# Side-chain replacements in a nanobody against a protein adenylyltransferase

The nanobody covered a patch of the protein adenylyltransferase where helices and loops met a strand. An exposed tryptophan and several aliphatic side chains formed a nonpolar surface, bordered by arginines and aspartates.

Target sequence: MADAAEEQALSRARILARLRAHRQTLAEEFSVAELALFGSVARGEPEAGSDIDLMVVLSRPLGWDIVLLRDYLESLLGAPVDLVVRGGMERRPALWDRVSRELVYV

Starting nanobody: EVQLVESGGGLVQPGGSLTLSCAASGFTFRIDGMAWYRQAPGKKRELVAGVFGEDDIYYMDSVKGRFTISRDNAKNSVYLQMNSLRAEDTAVYYCAAIAVNDLFDRYWGQGTLVTVSS

This is the structural model for those sequences.
């Protein structure tokens, strides 16, 4: 039986490949201007049971697009997604300093 | 403690109507949106309709023109009027409350079953 942490590690490339394959849909249907992976999956250090951490910038004001995007991403990736808006992260300088160094852009 | 209580589900014939209601309580913070999701057996939960803020309304394509969502912010309540019901509308309907502080949080009710059958 595969360890959940091993499955997470093996699926990092799959996560990026799926996101990149759907990049145009994300931009056109969900107003995604920027999308980046961060956290343990981005560092190659996935933890068992952890969410997939994604940072987003939308090309439109905050509204239903972010809700629809989170649902779409969870469906696309088959796992819980922790989706955060870049502006919210930037308002927390210590967090932003750490996260901005590990971003893997889609 | 955060609670969302749904009501209004039941058995209805195709072409019929139902009104779902959801009351939210126990929130000490602003609720930015309220929504209805549904989940049919063997399918993923999907967003049916929602209200973000006062009047930013969403409907999934298959329910546009048949379902109407409304929100009473004073009561932290959301309502879904479902008309012209079809067999494919059969699902457990879940109320959700959405809070967007710096992070995105979503709170769920227990669900109410809607069955559309002859």
């Amino acid at each position: 039986m595969a360890d959940a942490a091993e499955e997470q590690a093996l699926s990092r490339a799959r996560i990026l490949a799926r996101l990149r394959a759907h990049r145009q849909t994300l931009a056109e249907e969900f107003s995604v201007a920027e999308l980046a992976l961060f956290g343990s999956v981005a560092r190659g250090e996935p933890e068992a049971g952890s969410d997939i951490d994604l940072m987003v910038v939308l090309s439109r004001p905050l509204g239903w697009d972010i809700v629809l995007l989170r649902d779409y991403l969870e469906s696309l990736l088959g796992a819980p997604v922790d989706l955060v808006v870049r502006g919210g992260m930037e308002r927390r300088p210590a967090l932003w300093d750490r996260v901005s160094r590990e971003l893997v852009y889609v | 403690e955060v609670q969302l209580v749904e009501s209004g589900g039941g058995l209805v014939q195709p072409g019929g109507s139902l009104t779902l209601s959801c009351a939210a309580s126990g929130f000490t913070f602003r609720i930015d949106g309220m929504a209805w999701y549904r989940q049919a057996p063997g399918k993923k939960r999907e967003l049916v309709a929602g209200v973000f803020g006062e009047d930013d309304i969403y409907y999934m394509d298959s329910v546009k023109g048949r379902f109407t969502i409304s929100r009473d912010n004073a009561k932290n309540s959301v309502y879904l009027q479902m008309n012209s019901l079809r067999a494919e509308d059969t699902a457990v309907y879940y109320c959700a409350a959405i809070a967007v502080n710096d992070l995105f949080d979503r709170y769920w009710g227990q669900g109410t079953l809607v069955t559309v059958s002859s």

All structures and outcomes here were computed rather than measured. Numbering runs sequentially along each chain and follows no antibody scheme.

At the start, binder Ala35, Leu47, Phe52, Asp56, Tyr58 and Ile98 surrounded target Trp64, while the binder's CDR3 loop reached target Arg70, Val84, Arg91 and Arg92.

## p.Val51Ile + p.Ile57Asn

The p.Val51Ile + p.Ile57Asn candidate was predicted to bind about as well as the start, which remained the working design. Both CDR2 positions only grazed target Trp64 before and after, so there was probably little to gain or lose.

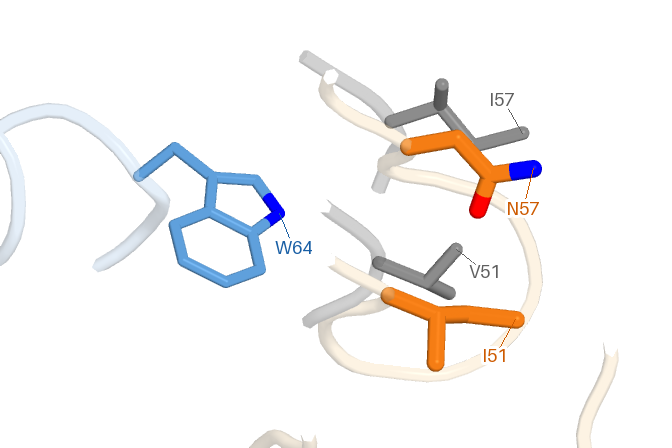
p.Val51Ile + p.Ile57Asn near target Trp64, with old side chains gray, new ones orange and target residues blue. In every panel, a dashed line is a polar contact in that particular model; the text counts only contacts that most of the models share.

## p.Gly50Phe + p.Leu103Asp

With p.Gly50Phe + p.Leu103Asp, predicted binding suffered badly, and no reliable pose emerged. Binder Leu103 had rested on target Val84, a nonpolar contact that a carboxylate would probably suit poorly, though the two replacements were not separated.

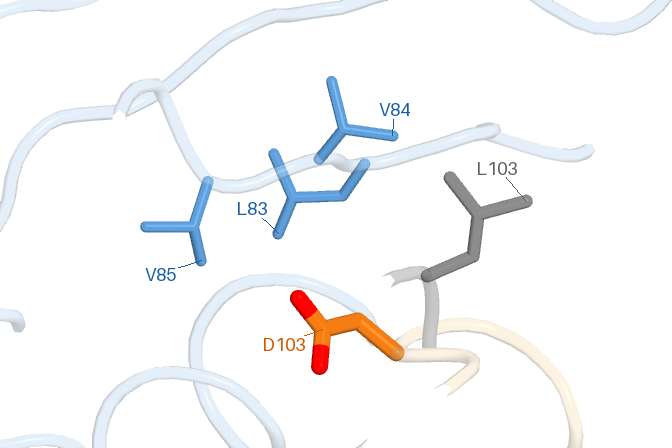
p.Leu103Asp laid onto the earlier pose, beside target Leu83, Val84 and Val85.

## p.Gly50Gln + p.Tyr58Val

The binder bearing p.Gly50Gln + p.Tyr58Val was modelled to stick far worse than the working design and could not be placed confidently. Binder Tyr58 had touched target Trp64 and Leu68. Removing that ring while adding a polar glutamine nearby may have left the tryptophan poorly covered.

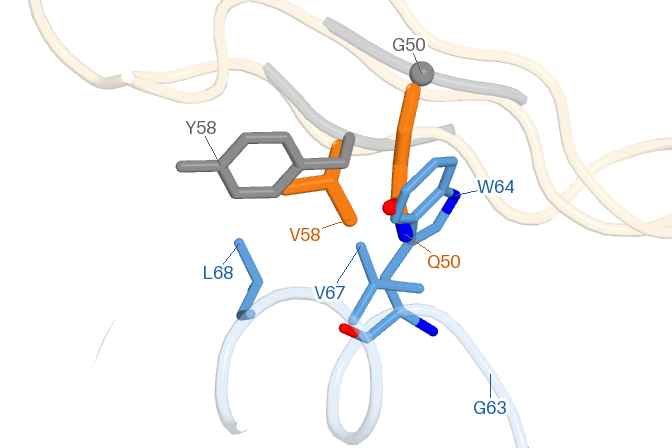
p.Gly50Gln + p.Tyr58Val laid onto the earlier pose, around target Trp64 and Leu68.

## p.Gly50Val + p.Phe104Glu

Introducing p.Gly50Val + p.Phe104Glu was expected to lower affinity sharply. Binder Phe104 had lain against target Val67 and Arg70. Glutamate might complement the arginine but would suit the valine poorly, a tentative explanation given the lack of a dependable pose.

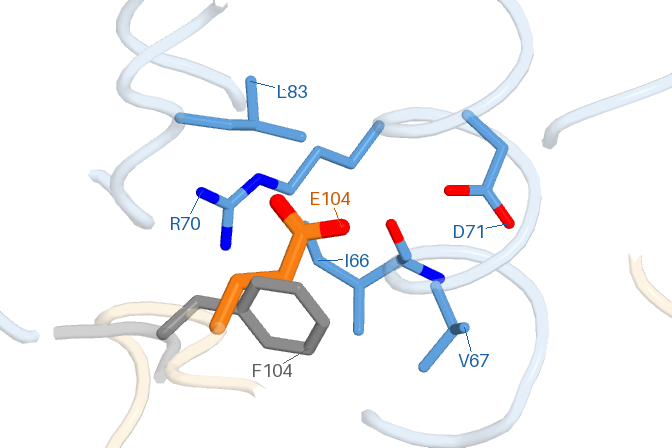
p.Phe104Glu laid onto the earlier pose, near target Val67, Arg70 and Asp71.

## p.Asp56Met + p.Arg106Tyr

The p.Asp56Met + p.Arg106Tyr candidate was predicted to be about equally able to bind. Binder Met56 kept a backbone hydrogen bond with target Trp64 and leaned on target Gly63. Binder Tyr106 lay against target Arg70, removing a close pairing of positive charges without evident net benefit.

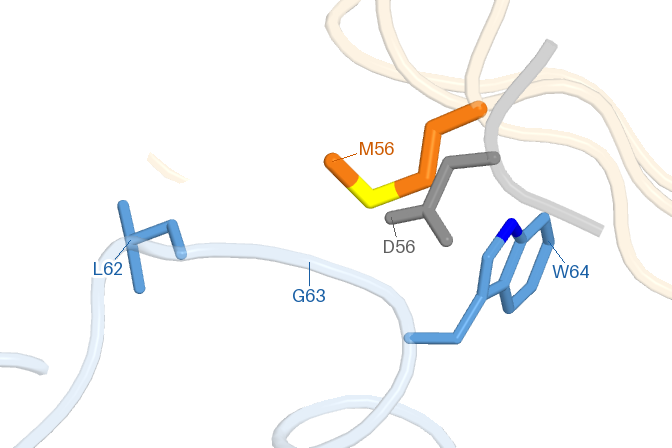
p.Asp56Met beside target Leu62, Gly63 and Trp64.

## p.Val51Leu + p.Phe104Leu

With p.Val51Leu + p.Phe104Leu, computed binding was essentially unaffected, so the start was retained. Binder Leu104 kept target Val67 and Arg70, reached Ile66, and made backbone hydrogen bonds with Arg70 and Leu83. The added contacts did not explain the level result.

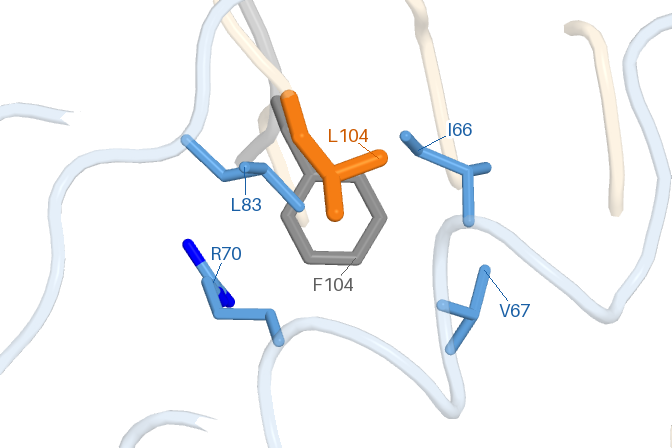
p.Phe104Leu among target Ile66, Val67, Arg70 and Leu83.

## p.Leu103Tyr + p.Phe104Val

The binder bearing p.Leu103Tyr + p.Phe104Val was predicted to stick better and became the working design. Binder Tyr103 spanned target Asp82 as well as Val84. Binder Val104 nestled against target Ile66 and Leu83, with backbone hydrogen bonds to Arg70 and Leu83. Leucine had made those bonds without benefit, suggesting that the tyrosine's reach or the valine's fit mattered more.

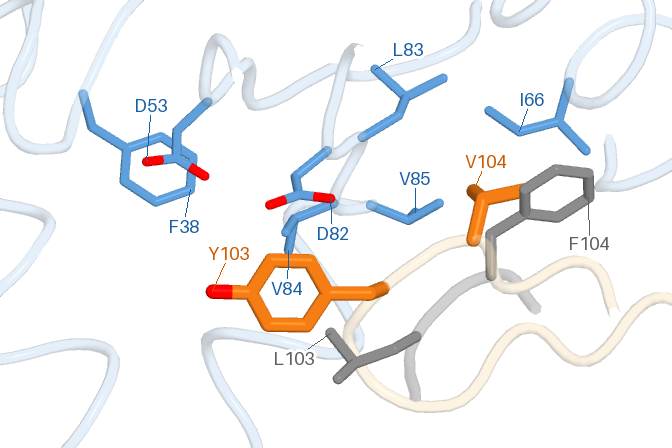
p.Leu103Tyr + p.Phe104Val against target Ile66, Asp82, Leu83 and Val84.

## p.Val51Trp + p.Phe52His

Making p.Val51Trp + p.Phe52His was expected to cut affinity severely, and gave no trustworthy pose. Binder Phe52 had covered target Leu62, Gly63 and Trp64. The more polar histidine may have matched them poorly, or the bulky new tryptophan may have distorted CDR2.

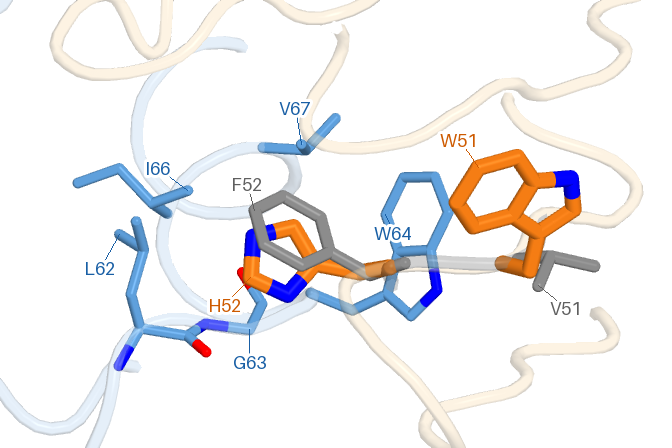
p.Val51Trp + p.Phe52His laid onto the earlier pose, near target Leu62, Gly63 and Trp64.

## p.Phe52Ser + p.Tyr103Asp

The p.Phe52Ser + p.Tyr103Asp candidate was predicted to be far less able to bind, and its placement was uncertain. Two aromatic contacts vanished at once, and binder Asp103 would have faced target Asp82, plausibly adding repulsion.

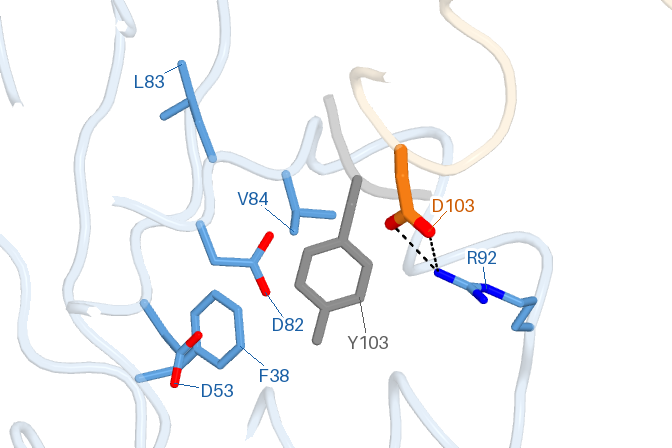
p.Tyr103Asp near target Asp53, Asp82 and Val84.

## p.Val51Ile + p.Ile98Met

With p.Val51Ile + p.Ile98Met, modelled binding suffered. Binder Met98 still touched target Trp64 and Val67, but backbone hydrogen bonds from binder Gly50 to target Trp64 and binder Val104 to target Leu83 disappeared. Since p.Val51Ile had been tolerated earlier, the longer methionine was the likelier cause.

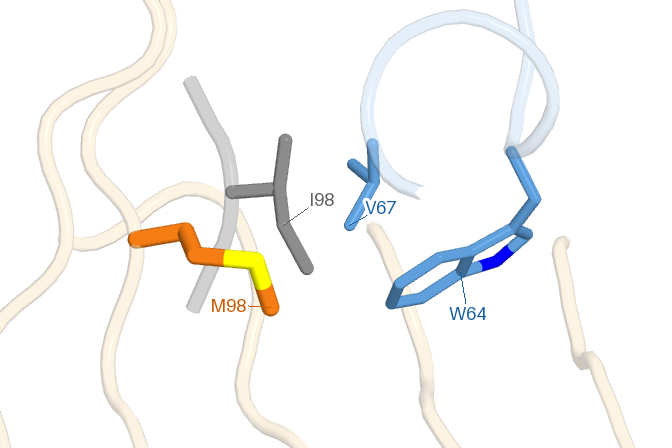
p.Ile98Met beside target Trp64 and Val67.

## p.Phe52Leu + p.Ile98Leu

The binder bearing p.Phe52Leu + p.Ile98Leu was computed to stick about as well as the working design. Both leucines stayed on target Trp64, while contacts with target Leu62 and Val67 lapsed. New polar links, including binder Tyr37 to target Asp71, may have compensated.

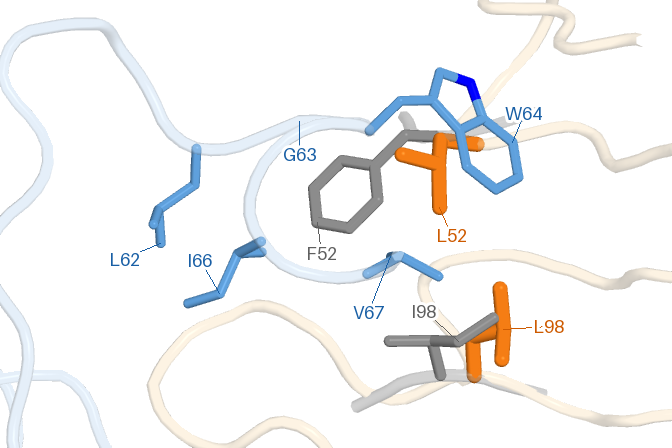
p.Phe52Leu + p.Ile98Leu around target Leu62, Trp64 and Val67.

## p.Ile57Val + p.Asp102Met

Together, p.Ile57Val + p.Asp102Met were expected to raise affinity, and both were carried forward. Binder Asp102 had formed a salt bridge with target Arg92. Methionine gave that up but lay among target Val84, Gly88, Met89, Arg92 and Leu95, keeping the backbone pairing with Val85. Binder position 57 stayed peripheral, so burying this largely nonpolar pocket probably drove the gain.

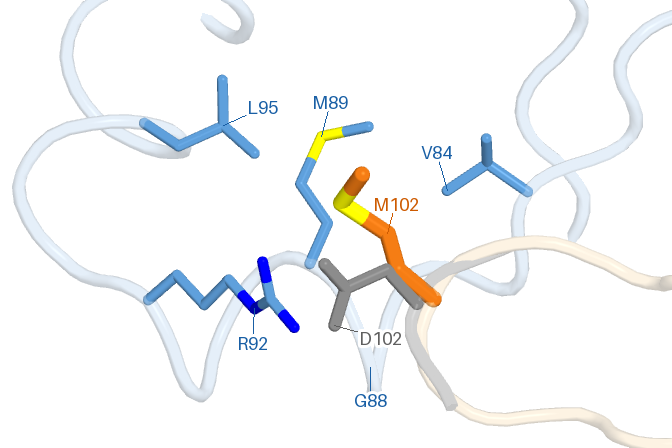
p.Asp102Met among target Val84, Gly88, Met89, Arg92 and Leu95.

## p.Gly50Ile + p.Asn101Tyr

The p.Gly50Ile + p.Asn101Tyr candidate was predicted to bind about equally well. Binder Ile50 met target Trp64 and Val67, but binder Ala35 and Leu47 lost touch with that tryptophan, perhaps an even trade. Binder position 101 stayed at the margin.

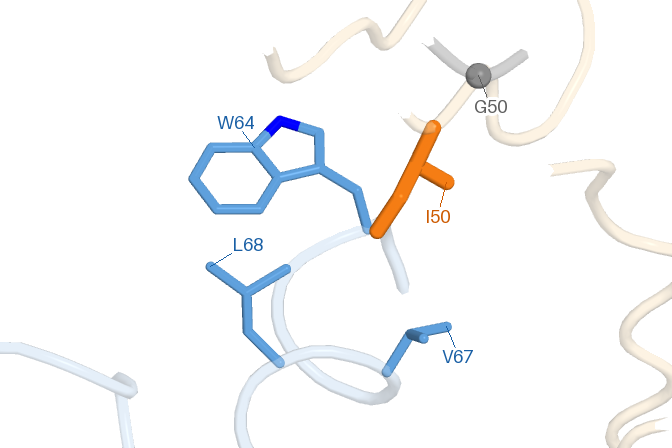
p.Gly50Ile beside target Trp64, Val67 and Leu68.

## p.Met34Tyr + p.Phe52Ile

With p.Met34Tyr + p.Phe52Ile, predicted binding fell steeply. Binder Ile52 no longer reached target Leu62, and CDR3 shed some packing. Leucine had lost Leu62 harmlessly, so the contacts hardly explained the drop. Binder position 34 usually points into the nanobody's core, where tyrosine may have fitted badly.

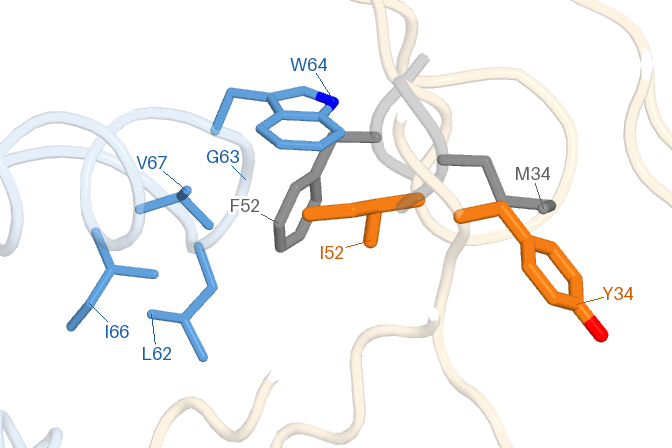
p.Met34Tyr + p.Phe52Ile near target Leu62, Gly63 and Trp64.

## p.Val100Lys + p.Asn101Asp

The binder bearing p.Val100Lys + p.Asn101Asp was modelled to stick far worse. Binder Val100 had sat against target Leu62 and Val85, whereas lysine only brushed Leu62, and binder Met102 lost its backbone pairing with target Val85. The new charges probably unseated this stretch of CDR3.

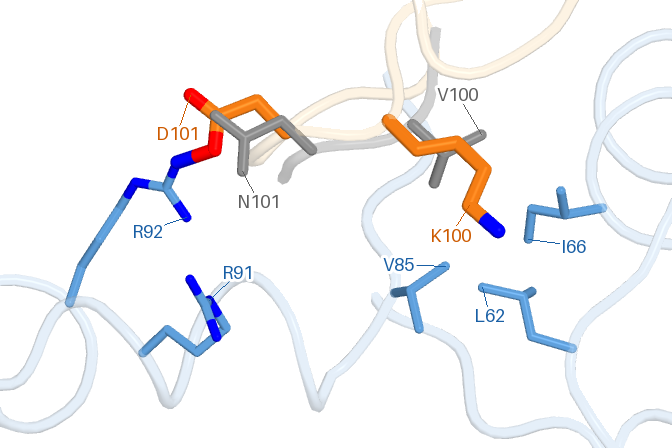
p.Val100Lys + p.Asn101Asp near target Leu62, Val85, Arg91 and Arg92.

## p.Val51Leu + p.Tyr103Ile

Introducing p.Val51Leu + p.Tyr103Ile was expected to leave affinity roughly intact, and the working design stood. Binder Ile103 made little contact where tyrosine had covered target Asp82 and Val84, suggesting that the ring was dispensable in this setting.

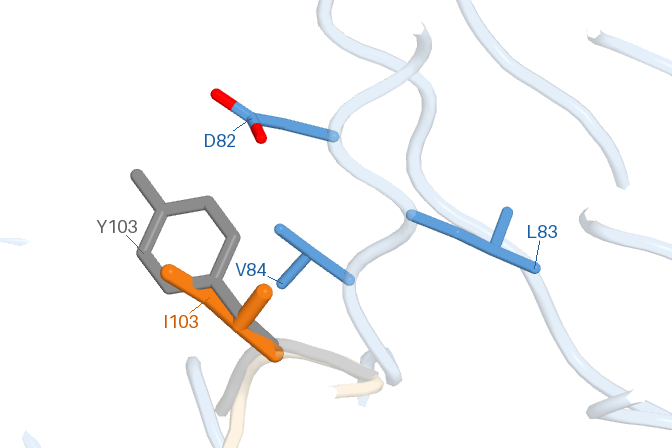
p.Tyr103Ile beside target Asp82, Leu83 and Val84.

## p.Ala35Lys + p.Phe52Leu

The p.Ala35Lys + p.Phe52Leu candidate was predicted to be much less able to bind, with no convincing pose. Binder Ala35 had abutted target Trp64. As p.Phe52Leu had been tolerated in another pairing, the long, charged lysine was the likelier cause.

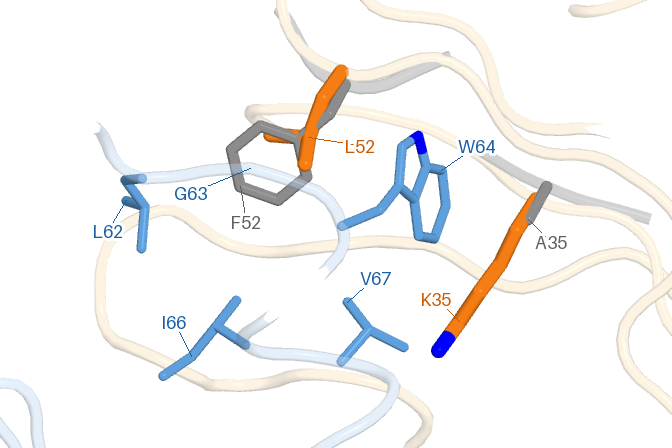
p.Ala35Lys + p.Phe52Leu laid onto the earlier pose, around target Leu62, Gly63 and Trp64.

## p.Gly50Tyr + p.Tyr58Asn

With p.Gly50Tyr + p.Tyr58Asn, predicted binding improved, and both replacements were kept. Binder Tyr50 pressed against target Trp64, where glycine had offered a backbone hydrogen bond, while binder Asn58 made no lasting contact. In effect, an aromatic ring moved from position 58 to 50, where it may have met the tryptophan more favorably.

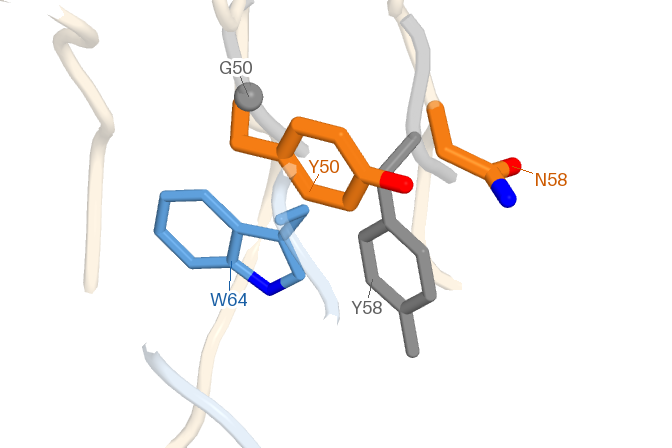
p.Gly50Tyr + p.Tyr58Asn beside target Trp64.

## What this target wants from a binder

The best design carried p.Gly50Tyr + p.Ile57Val + p.Tyr58Asn + p.Asp102Met + p.Leu103Tyr + p.Phe104Val. It was predicted to bind far better than the start, with moderate confidence in its modelled interface.

Final nanobody: EVQLVESGGGLVQPGGSLTLSCAASGFTFRIDGMAWYRQAPGKKRELVAYVFGEDDVNYMDSVKGRFTISRDNAKNSVYLQMNSLRAEDTAVYYCAAIAVNMYVDRYWGQGTLVTVSS

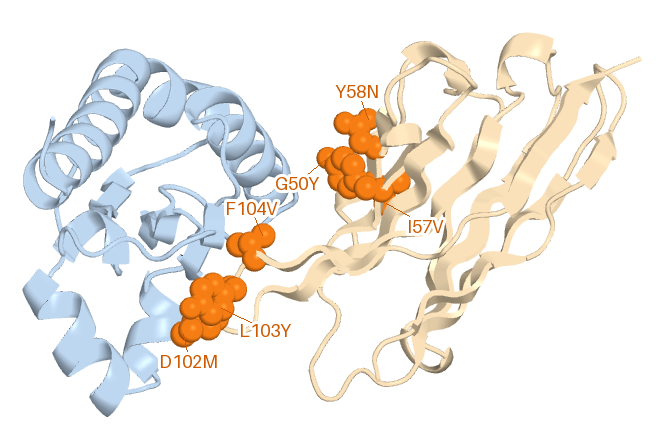
The final complex, with the target pale blue, the binder pale orange and side chains differing from the start as orange spheres.

The predictions favored a largely nonpolar enclosure for target Trp64: binder Ala35, Leu47, Phe52 and Ile98, with Tyr50 when accompanied by Asn58. Leucines at binder positions 52 and 98 were tolerated together, and modest changes at 51 and 57 seemed to matter little.

In the binder's CDR3, they favored valine at 100 against target Leu62, methionine at 102 beside target Met89 and Leu95, an uncharged aromatic or aliphatic residue at 103, and a compact hydrophobic one at 104. Backbone hydrogen bonds tied this loop to target Leu83 and Val85.

The predictions argued against lysine at binder positions 35 or 100, acids at 103 or 104, polar residues at 52, methionine at 98, and the pairs Tyr34 with Ile52 and Gln50 with Val58. Each replacement came with a partner, so blame for any single one remained an inference.